# A helical minibinder for the SIS domain of glutamine–fructose-6-phosphate aminotransferase

The surface covered by this binder centres on a helix rich in leucine and alanine. A short strand and a loop run along one side of it, and a neighbouring helix lies on the other. It belongs to the SIS domain of glutamine–fructose-6-phosphate aminotransferase [isomerizing] from *Mycobacterium bovis*.

Target sequence: SDQELREIDKVFVVACGTAYHSGLLAKYAIEHWTRLPVEVELASEFRYRDPVLDRSTLVVAISQSGETADTLEAVRHAKEQKAKVLAICNTNGSQIPRECDAVLYTRAGPEIGVASTKTFLAQIAANYLLGLALAQARGT

The binder has 72 residues and meets this surface with three helices.

Starting design: NNMTPEEREAEIEKLYKDITILVKDLMKDLKGIFGLSDREAQIIENRMMAKVKDMVAAYFEGPMAAVQVLMQ

This is the structural model for those sequences.
Amino acid sequence: SDQELREIDKVFVVACGTAYHSGLLAKYAIEHWTRLPVEVELASEFRYRDPVLDRSTLVVAISQSGETADTLEAVRHAKEQKAKVLAICNTNGSQIPRECDAVLYTRAGPEIGVASTKTFLAQIAANYLLGLALAQARGT
Amino acid sequence: NNMTPEEREAEIEKLYKDITILVKDLMKDLKGIFGLSDREAQIIENRMMAKVKDMVAAYFEGPMAAVQVLMQ
């Protein structure tokens, strides 16, 4: 709801591989528009760092496959701590988006040839649009 | 693999068209998640659309260049 969105006071982005790199770039954009602190974490390290999570925390899980074990465990940990969890995922019907509170599907699809560039740009675009929507909800 | 400037521009144009479609689809998801009005959703979409081509072109200079385009 709009009230829940206005109460968000920090963001974690969790991912593996190239999705992790898109999160690092997204950190700059989201912080710029929302002025919220953003931390980007490797999914494999997230739960071991005992991150500070609560109902005012948004966790963004970026996974192309939607089946990455480390990312799924990070999602489950975040939900146990009552954080809000949003997936950015290319694969409909996969496990990760089923366990998240909301999903942005990149729908990069199979592209003959240069598929990895399109997936990466789609993830950047998703994070940029998310940052703008969050800023709009917060009135910034 | 070095691209000629013409080959690079063609690839930029192809990615621009593909990303434009992706942005529209992402906005549908986002509108539902955030409960945006049609007007609110259009404002966000327009801001992204104004920068998509320049973002794609800047990506070939480096990922941070693409982010800097979006932040302007």
């Amino acid at each position: 709801s709009d009230q829940e969105l206005r109460e968000i006071d920090k963001v974690f982005v969790v991912a593996c591989g190239t999705a992790y790199h898109s999160g690092l770039l997204a950190k700059y954009a989201i912080e710029h528009w929302t002025r919220l602190p953003v931390e980007v974490e490797l999914a494999s390290e997230f739960r071991y760092r005992d991150p500070v999570l609560d109902r005012s925390t948004l966790v963004v899980a970026i996974s192309q496959s939607g089946e990455t074990a480390d990312t799924l465990e990070a999602v489950r940990h975040a939900k146990e701590q009552k954080a809000k969890v949003l997936a950015i995922c290319n694969t409909n019907g996969s496990q990760i988006p089923r366990e998240c509170d909301a999903v942005l599907y990149t729908r990069a699809g199979p592209e003959i040839g240069v598929a990895s560039t399109k997936t990466f740009l789609a993830q950047i675009a998703a994070n940029y649009l998310l940052g703008l929507a969050l800023a709009q909800a917060r009135g910034t | 693999n070095n691209m000629t400037p013409e080959e690079r521009e063609a690839e930029i144009e192809k990615l621009y068209k593909d990303i434009t479609i992706l942005v529209k689809d992402l906005m549908k998801d986002l509108k539902g998640i955030f409960g945006l009005s049609d007007r609110e959703a259009q404002i966000i979409e327009n801001r992204m659309m104004a920068k998509v081509k320049d973002m794609v072109a800047a990506y070939f200079e480096g990922p941070m260049a693409a982010v800097q385009v979006l932040m302007q």

All structures and outcomes here are computed rather than measured, with each effect judged by comparing modelled interfaces. Every trial edits the baseline, meaning the best design so far, and is compared with it. Edits carry forward only when they improve on the baseline.

## Helix 1 and the edges of the interface

Trial 1 combines D29M in helix 1 with M64Y in helix 3 and is predicted to be damaging. Binder Asp29 rests against target Leu104, hydrogen bonds to the Tyr105 backbone and forms a salt bridge with Arg107. Methionine touches Leu104 and Tyr105 but makes neither polar interaction. Binder Tyr64 adds a hydrogen bond to target Tyr28, so the losses at position 29 are the likelier cause, although the edits are not separated.

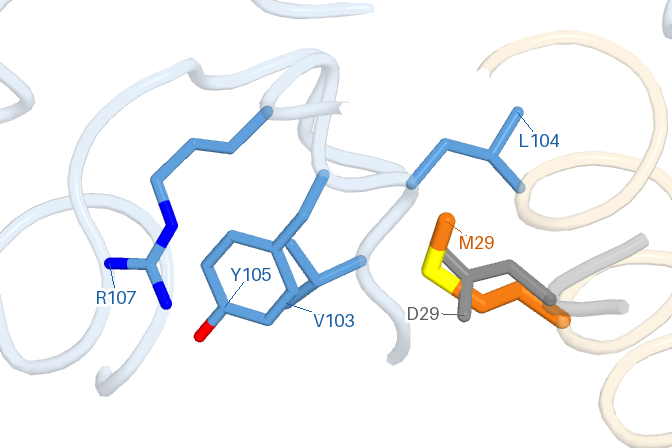
D29M beside target Leu104, Tyr105 and Arg107, with the old side chain in gray, the new one in orange and target residues in blue. Each close-up shows one of several predicted models, with close polar atoms joined by dashes; the text follows the consensus of the predictions, so the two can differ.

In trial 2, D18E and D29Q are predicted to be tolerated, leaving the baseline as it is. Binder Glu18 preserves the salt bridge to target Lys118. Unlike methionine, Gln29 keeps the hydrogen bond to the target's Tyr105 backbone, while binder Asp25 takes over the pairing with Arg107. The polar interactions are redistributed, which may explain the even result.

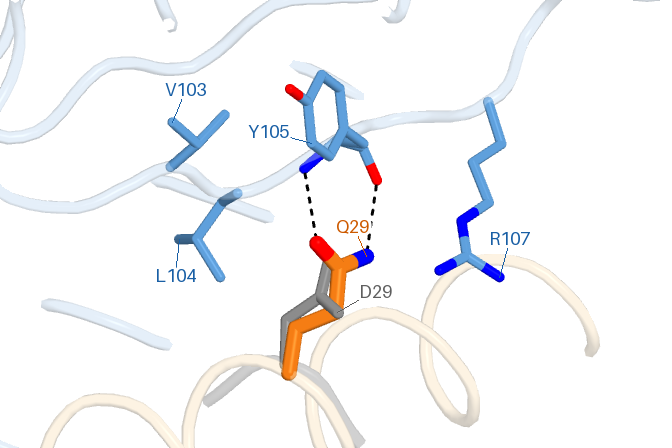
D29Q with target Leu104, Tyr105 and Arg107.

Trial 3, E11F with M27D, is predicted to be damaging. Binder Phe11 gains firmer contact with target Val114, but Asp27 scarcely reaches target Leu129, against which methionine packs. The salt bridge from binder Asp18 to Lys118 also disappears. A carboxylate is costly to remove from water, so placing one beside a leucine plausibly contributes.

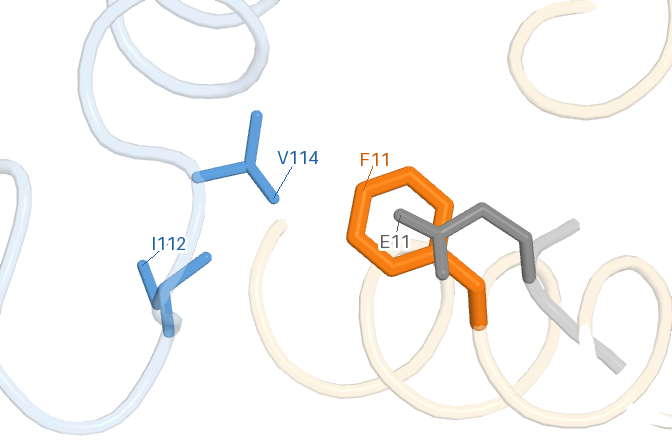
E11F near target Ile112 and Val114.

## Helix 1 over the central target helix

Trial 4 introduces L30E and F34I, a pair predicted to be severely damaging. In the baseline, binder Leu30 contacts target Leu104, Leu129, Leu130 and Ala133, and binder Phe34 contacts target Leu5, Leu130, Ala133 and Leu134. The variant cannot be placed reliably on the target, so its contacts are unknown. Adding a charge while removing an aromatic ring probably disrupts this hydrophobic cluster.

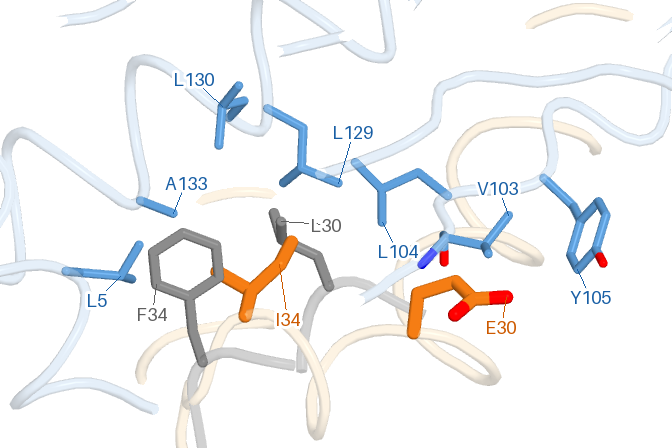
L30E and F34I among target Leu5, Leu104, Leu129, Leu130 and Ala133.

The single edit of trial 5, V23W, is also predicted to be severely damaging. Binder Val23 only grazes target Ala125 and Leu129, and with tryptophan no dependable arrangement of the complex emerges. Light contact need not mean spare room: the large indole ring likely cannot fit between the helices.

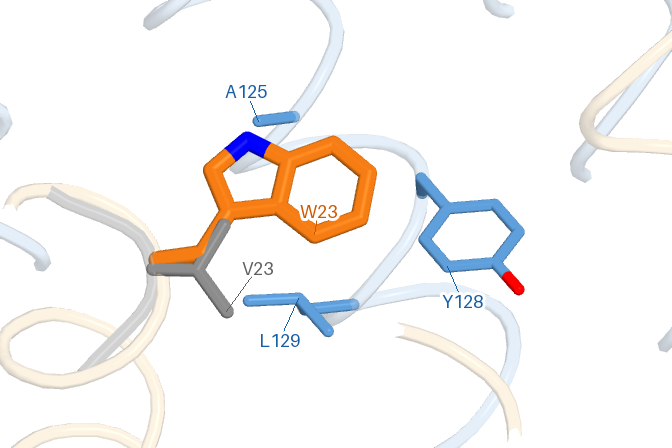
V23W facing target Ala125, Tyr128 and Leu129.

For trial 6, L22Y and D29W together are predicted to be strongly damaging. Binder Leu22 lies against target Arg107 and Lys118, whereas tyrosine contacts Ile112, Lys118 and Ala122. Binder Trp29 touches Tyr105 but gives up the aspartate's hydrogen bond and salt bridge. Distant contacts from helix 3 are lost too, suggesting that the bulky rings shift the whole binder.

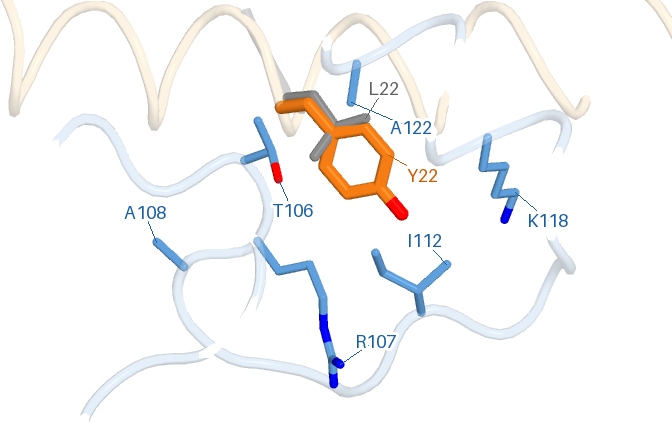
L22Y with target Arg107, Ile112, Lys118 and Ala122.

Trial 7 pairs D18E with L26M and is predicted to be advantageous, so both enter the baseline. Binder Leu26 contacts Ala125, Ala126 and Leu129 on the central target helix. Methionine, longer and unbranched, keeps these and also reaches Leu104 and Thr106. Binder Glu18 still touches Lys118, here without a salt bridge. Better filling of the space between helix and strand is the likely benefit, though L26M is not tested alone.

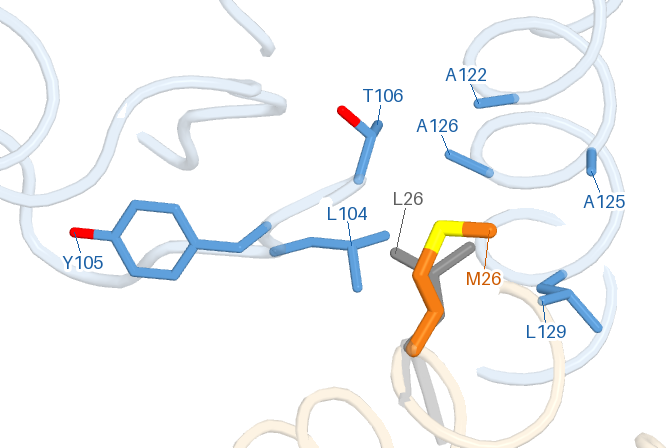
L26M among target Leu104, Thr106, Ala125, Ala126 and Leu129.

## The target strand and its adjoining loop

In trial 8, D29Q and I44V are predicted to be advantageous, and both are carried forward. Binder Gln29 retains the backbone hydrogen bond to target Tyr105 and adds packing against that residue, while binder Asp25 again pairs with Arg107. In helix 2, the smaller Val44 keeps isoleucine's contacts with target Leu132, Ala133 and Gln136, and binder Tyr59 gains a hydrogen bond to Thr117. Since the pair containing D29Q in trial 2 is neutral, the gain may depend on Val44 or on the altered baseline.

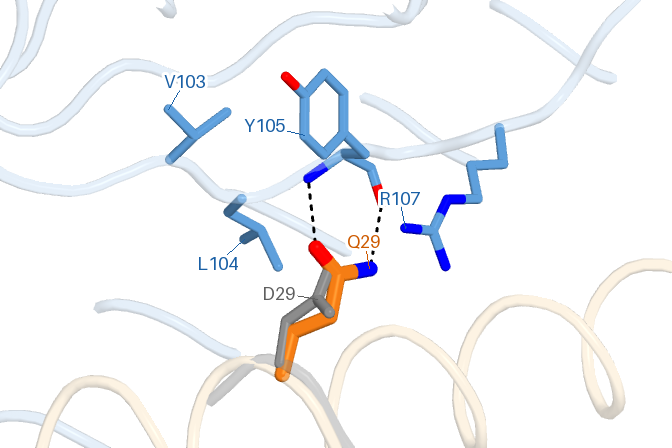
D29Q alongside target Val103, Leu104, Tyr105 and Arg107.

Trial 9 makes I19G and L22E, with a severely damaging predicted effect. Glycine removes the binder side chain that covers target Leu121, and it also tends to destabilize helices. Binder Glu22 hydrogen bonds to the Arg107 backbone but abandons leucine's packing against Ala108 and Lys118. The new polar contact apparently cannot make up for the lost nonpolar ones.

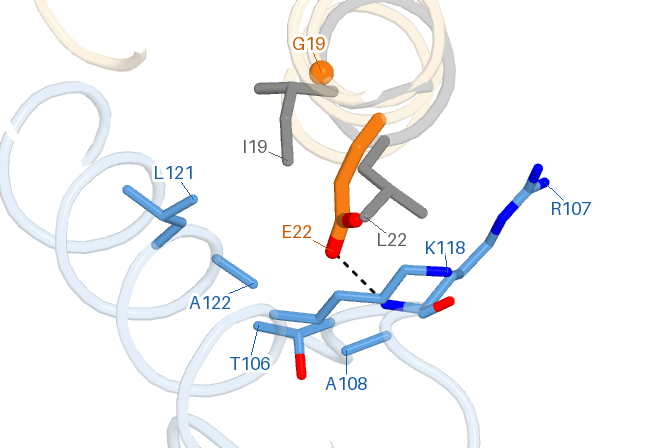
I19G and L22E near target Arg107, Ala108, Lys118 and Leu121.

## Helices 2 and 3 on the opposite flank

R47A and V67Y, the edits of trial 10, are predicted to be damaging. Binder Ala47 still touches target Leu132, though with a much smaller side chain than arginine. Binder Tyr67 contacts target Leu25 in place of Ile124. Either the trimmed side chain or the displaced packing could be responsible, and the contacts do not settle which.

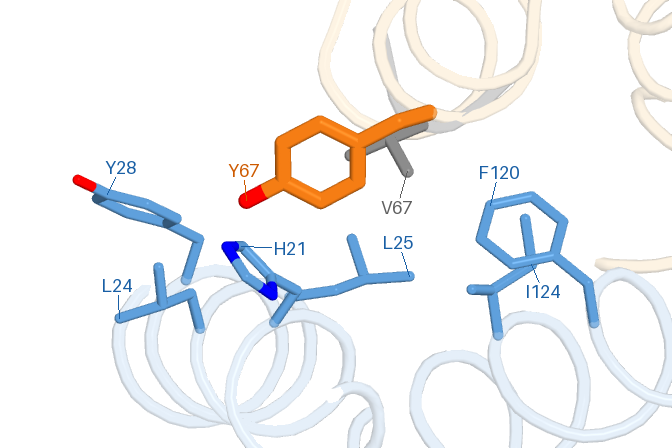
V67Y with target Leu25, Tyr28, Phe120 and Ile124.

Trial 11 tests V67I, which is predicted to be tolerated and is not retained. Isoleucine keeps the contact with target Ile124 and also touches target Leu25 and Phe120. The site seems to have room for an extra carbon, but wider contact brings no clear benefit.

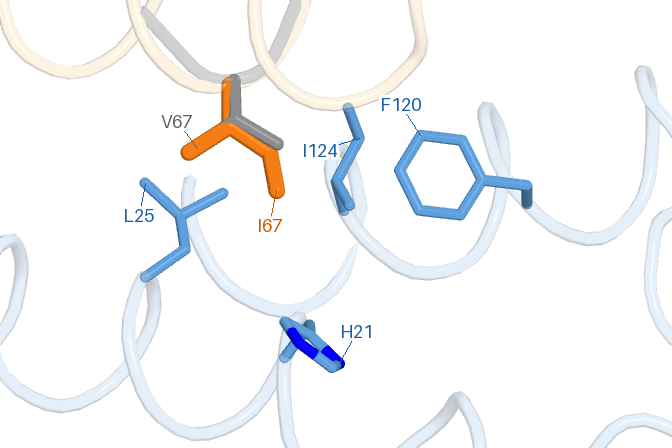
V67I beside target Leu25, Phe120 and Ile124.

## Along helix 1 toward the target strand

In trial 12, K14R is predicted to be slightly advantageous and joins the baseline. Neither lysine nor arginine at this binder position makes a persistent contact with the target. One helical turn away, binder Glu18 gains a salt bridge to Lys118, so the small benefit may be indirect.

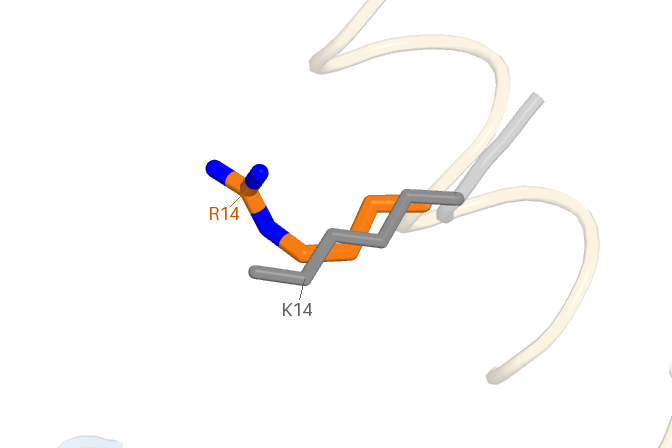
K14R, with no target residue near enough to be drawn.

Trial 13, I19M, is predicted to be damaging. Binder Ile19 packs against target Leu121, and methionine keeps that contact while adding Ala122. The contacts alone do not explain the decline. One possibility is that the flexible methionine costs more to hold in place than the branched isoleucine.

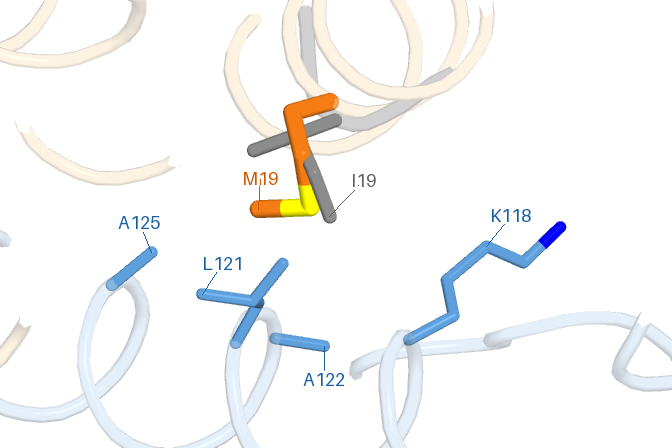
I19M next to target Leu121 and Ala122.

With Q29Y, trial 14 is predicted to be damaging. Binder Tyr29 touches target Tyr105 but loses both the backbone hydrogen bond and the packing against Leu104. The salt bridge from binder Asp25 to Arg107 breaks as well. This isolated edit supports the inference that the strand edge needs a well-placed hydrogen-bonding partner more than a large ring.

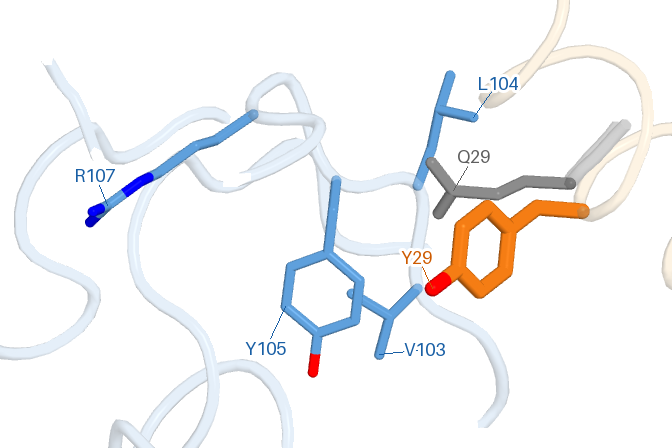
Q29Y with target Leu104, Tyr105 and Arg107.

## Around the central target helix

Trial 15 combines V44F and L70Y and is predicted to be strongly damaging. Each ring keeps its predecessor's partners: target Leu132, Ala133 and Gln136 for binder position 44, and target Leu25, Ile124 and Tyr128 for position 70. In helix 1, however, Met26 loses target Leu129 and Leu30 loses target Leu104. The added bulk may prop the binder away from its central contacts.

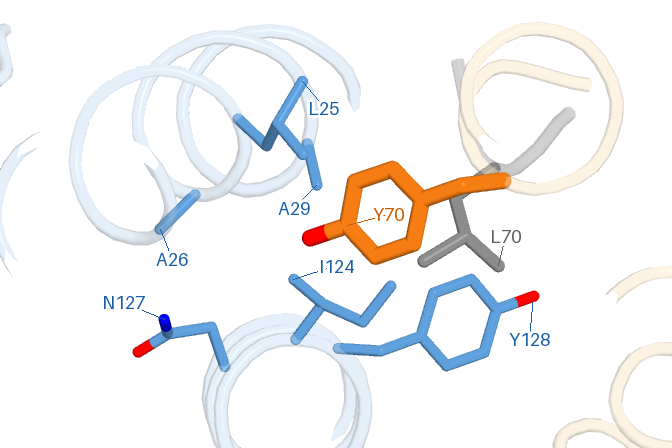
L70Y among target Leu25, Ile124 and Tyr128.

In trial 16, I19M with E40Q is predicted to be damaging. Binder Met19 again contacts target Leu121 and Ala122, while Gln40 replaces packing against target Gln136 with a hydrogen bond to its backbone. Binder Val44, Val67 and Leu70 each lose some packing. Because I19M is unfavorable alone, it may account for the result, and E40Q does not rescue it.

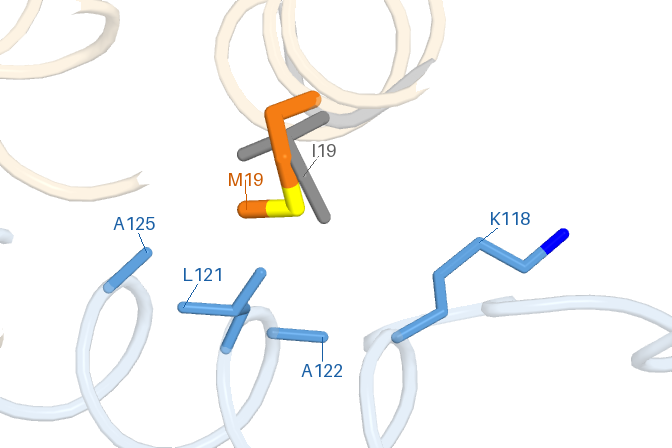
I19M facing target Lys118, Leu121, Ala122 and Ala125.

Trial 17 brings together V67I and M71L, which are predicted to be tolerated, so the baseline stands. Binder Ile67 again reaches target Phe120. Binder Leu71 keeps the packing against target Tyr28 and adds target Leu25, but lacks the backbone hydrogen bond that Met71 makes to that tyrosine. Helix 3 appears to accept modest exchanges among nonpolar side chains.

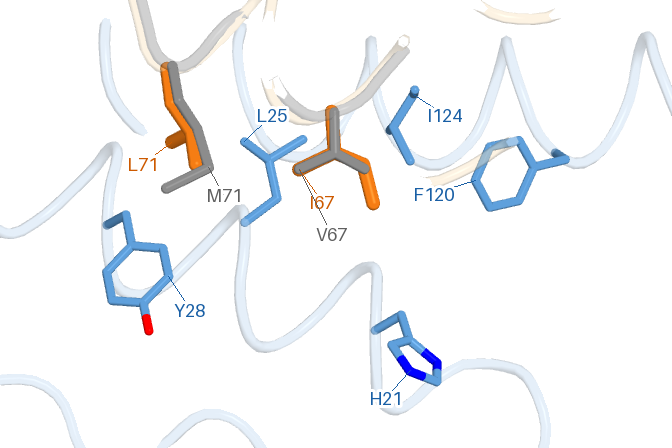
V67I and M71L with target Leu25, Tyr28, Phe120 and Ile124.

## The strand edge and the Leu121 patch

Q29F, in trial 18, is predicted to be damaging. Binder Phe29 only brushes target Val103, Leu104 and Tyr105, and its ring cannot replace glutamine's hydrogen bond. As with tyrosine, binder Asp25 loses its salt bridge and Leu22 leaves target Ala108 and Lys118. Position 29 thus seems to help seat the neighbouring turns of helix 1.

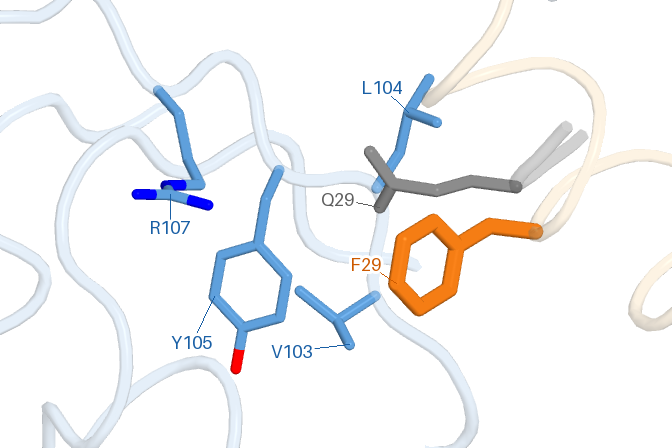
Q29F near target Val103, Leu104 and Tyr105.

Trial 19 joins I19F to Q29S, and the combination is predicted to be damaging. Binder Phe19 spreads from target Leu121 onto Ala122 and Ala125. Binder Ser29 hardly reaches Leu104 and makes no hydrogen bond to Tyr105, and the salt bridge from binder Asp25 is again lost. Serine is polar but probably too short, although the ring at position 19 may share the blame.

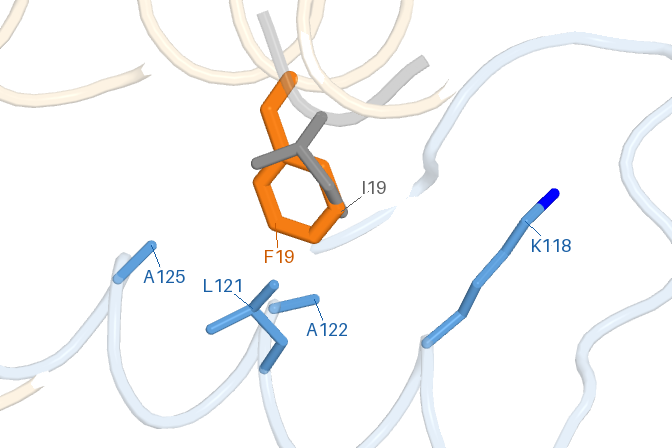
I19F beside target Leu121, Ala122 and Ala125.

## The interface as a whole

The best design is the baseline set in trial 12, carrying K14R, D18E, L26M, D29Q and I44V. Together these edits are predicted to be strongly advantageous over the start, and the interface is modelled with confidence.

Final design: NNMTPEEREAEIERLYKEITILVKDMMKQLKGIFGLSDREAQIVENRMMAKVKDMVAAYFEGPMAAVQVLMQ

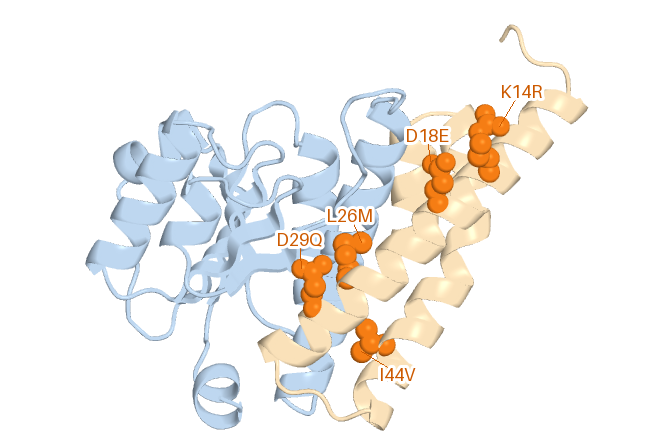
The whole final complex, with the target in pale blue, the binder in pale orange and side chains that differ from the start as orange spheres.

The predictions favor a hydrophobic face on binder helix 1, with Met26 and Leu30 spanning target Leu104 and the central helix, and Phe34 extending the patch. Ile19, Leu22 and Met27 supply medium-sized nonpolar side chains alongside, while position 23 appears to need a compact one such as valine.

At the polar rim, they favor a binder side chain at position 29 that hydrogen bonds to the target's Tyr105 backbone, as glutamine and aspartate do. Acidic residues at binder positions 18 and 25 complement target Lys118 and Arg107, and arginine has a slight edge at 14. On helices 2 and 3, moderate aliphatic side chains suit positions 44, 67 and 70. Binder Met48, Met55 and Tyr59 also cover the central helix, but no trial tests them.

The predictions disfavor tryptophan at binder position 23, aromatic rings at 29 and methionine at 19. On the less direct evidence of paired edits, they also argue against acids at 22, 27 or 30, glycine at 19, and bulky rings at 22, 44, 67 or 70. On this surface, added contact is expected to help only when it preserves the central packing and the hydrogen bond at the strand edge.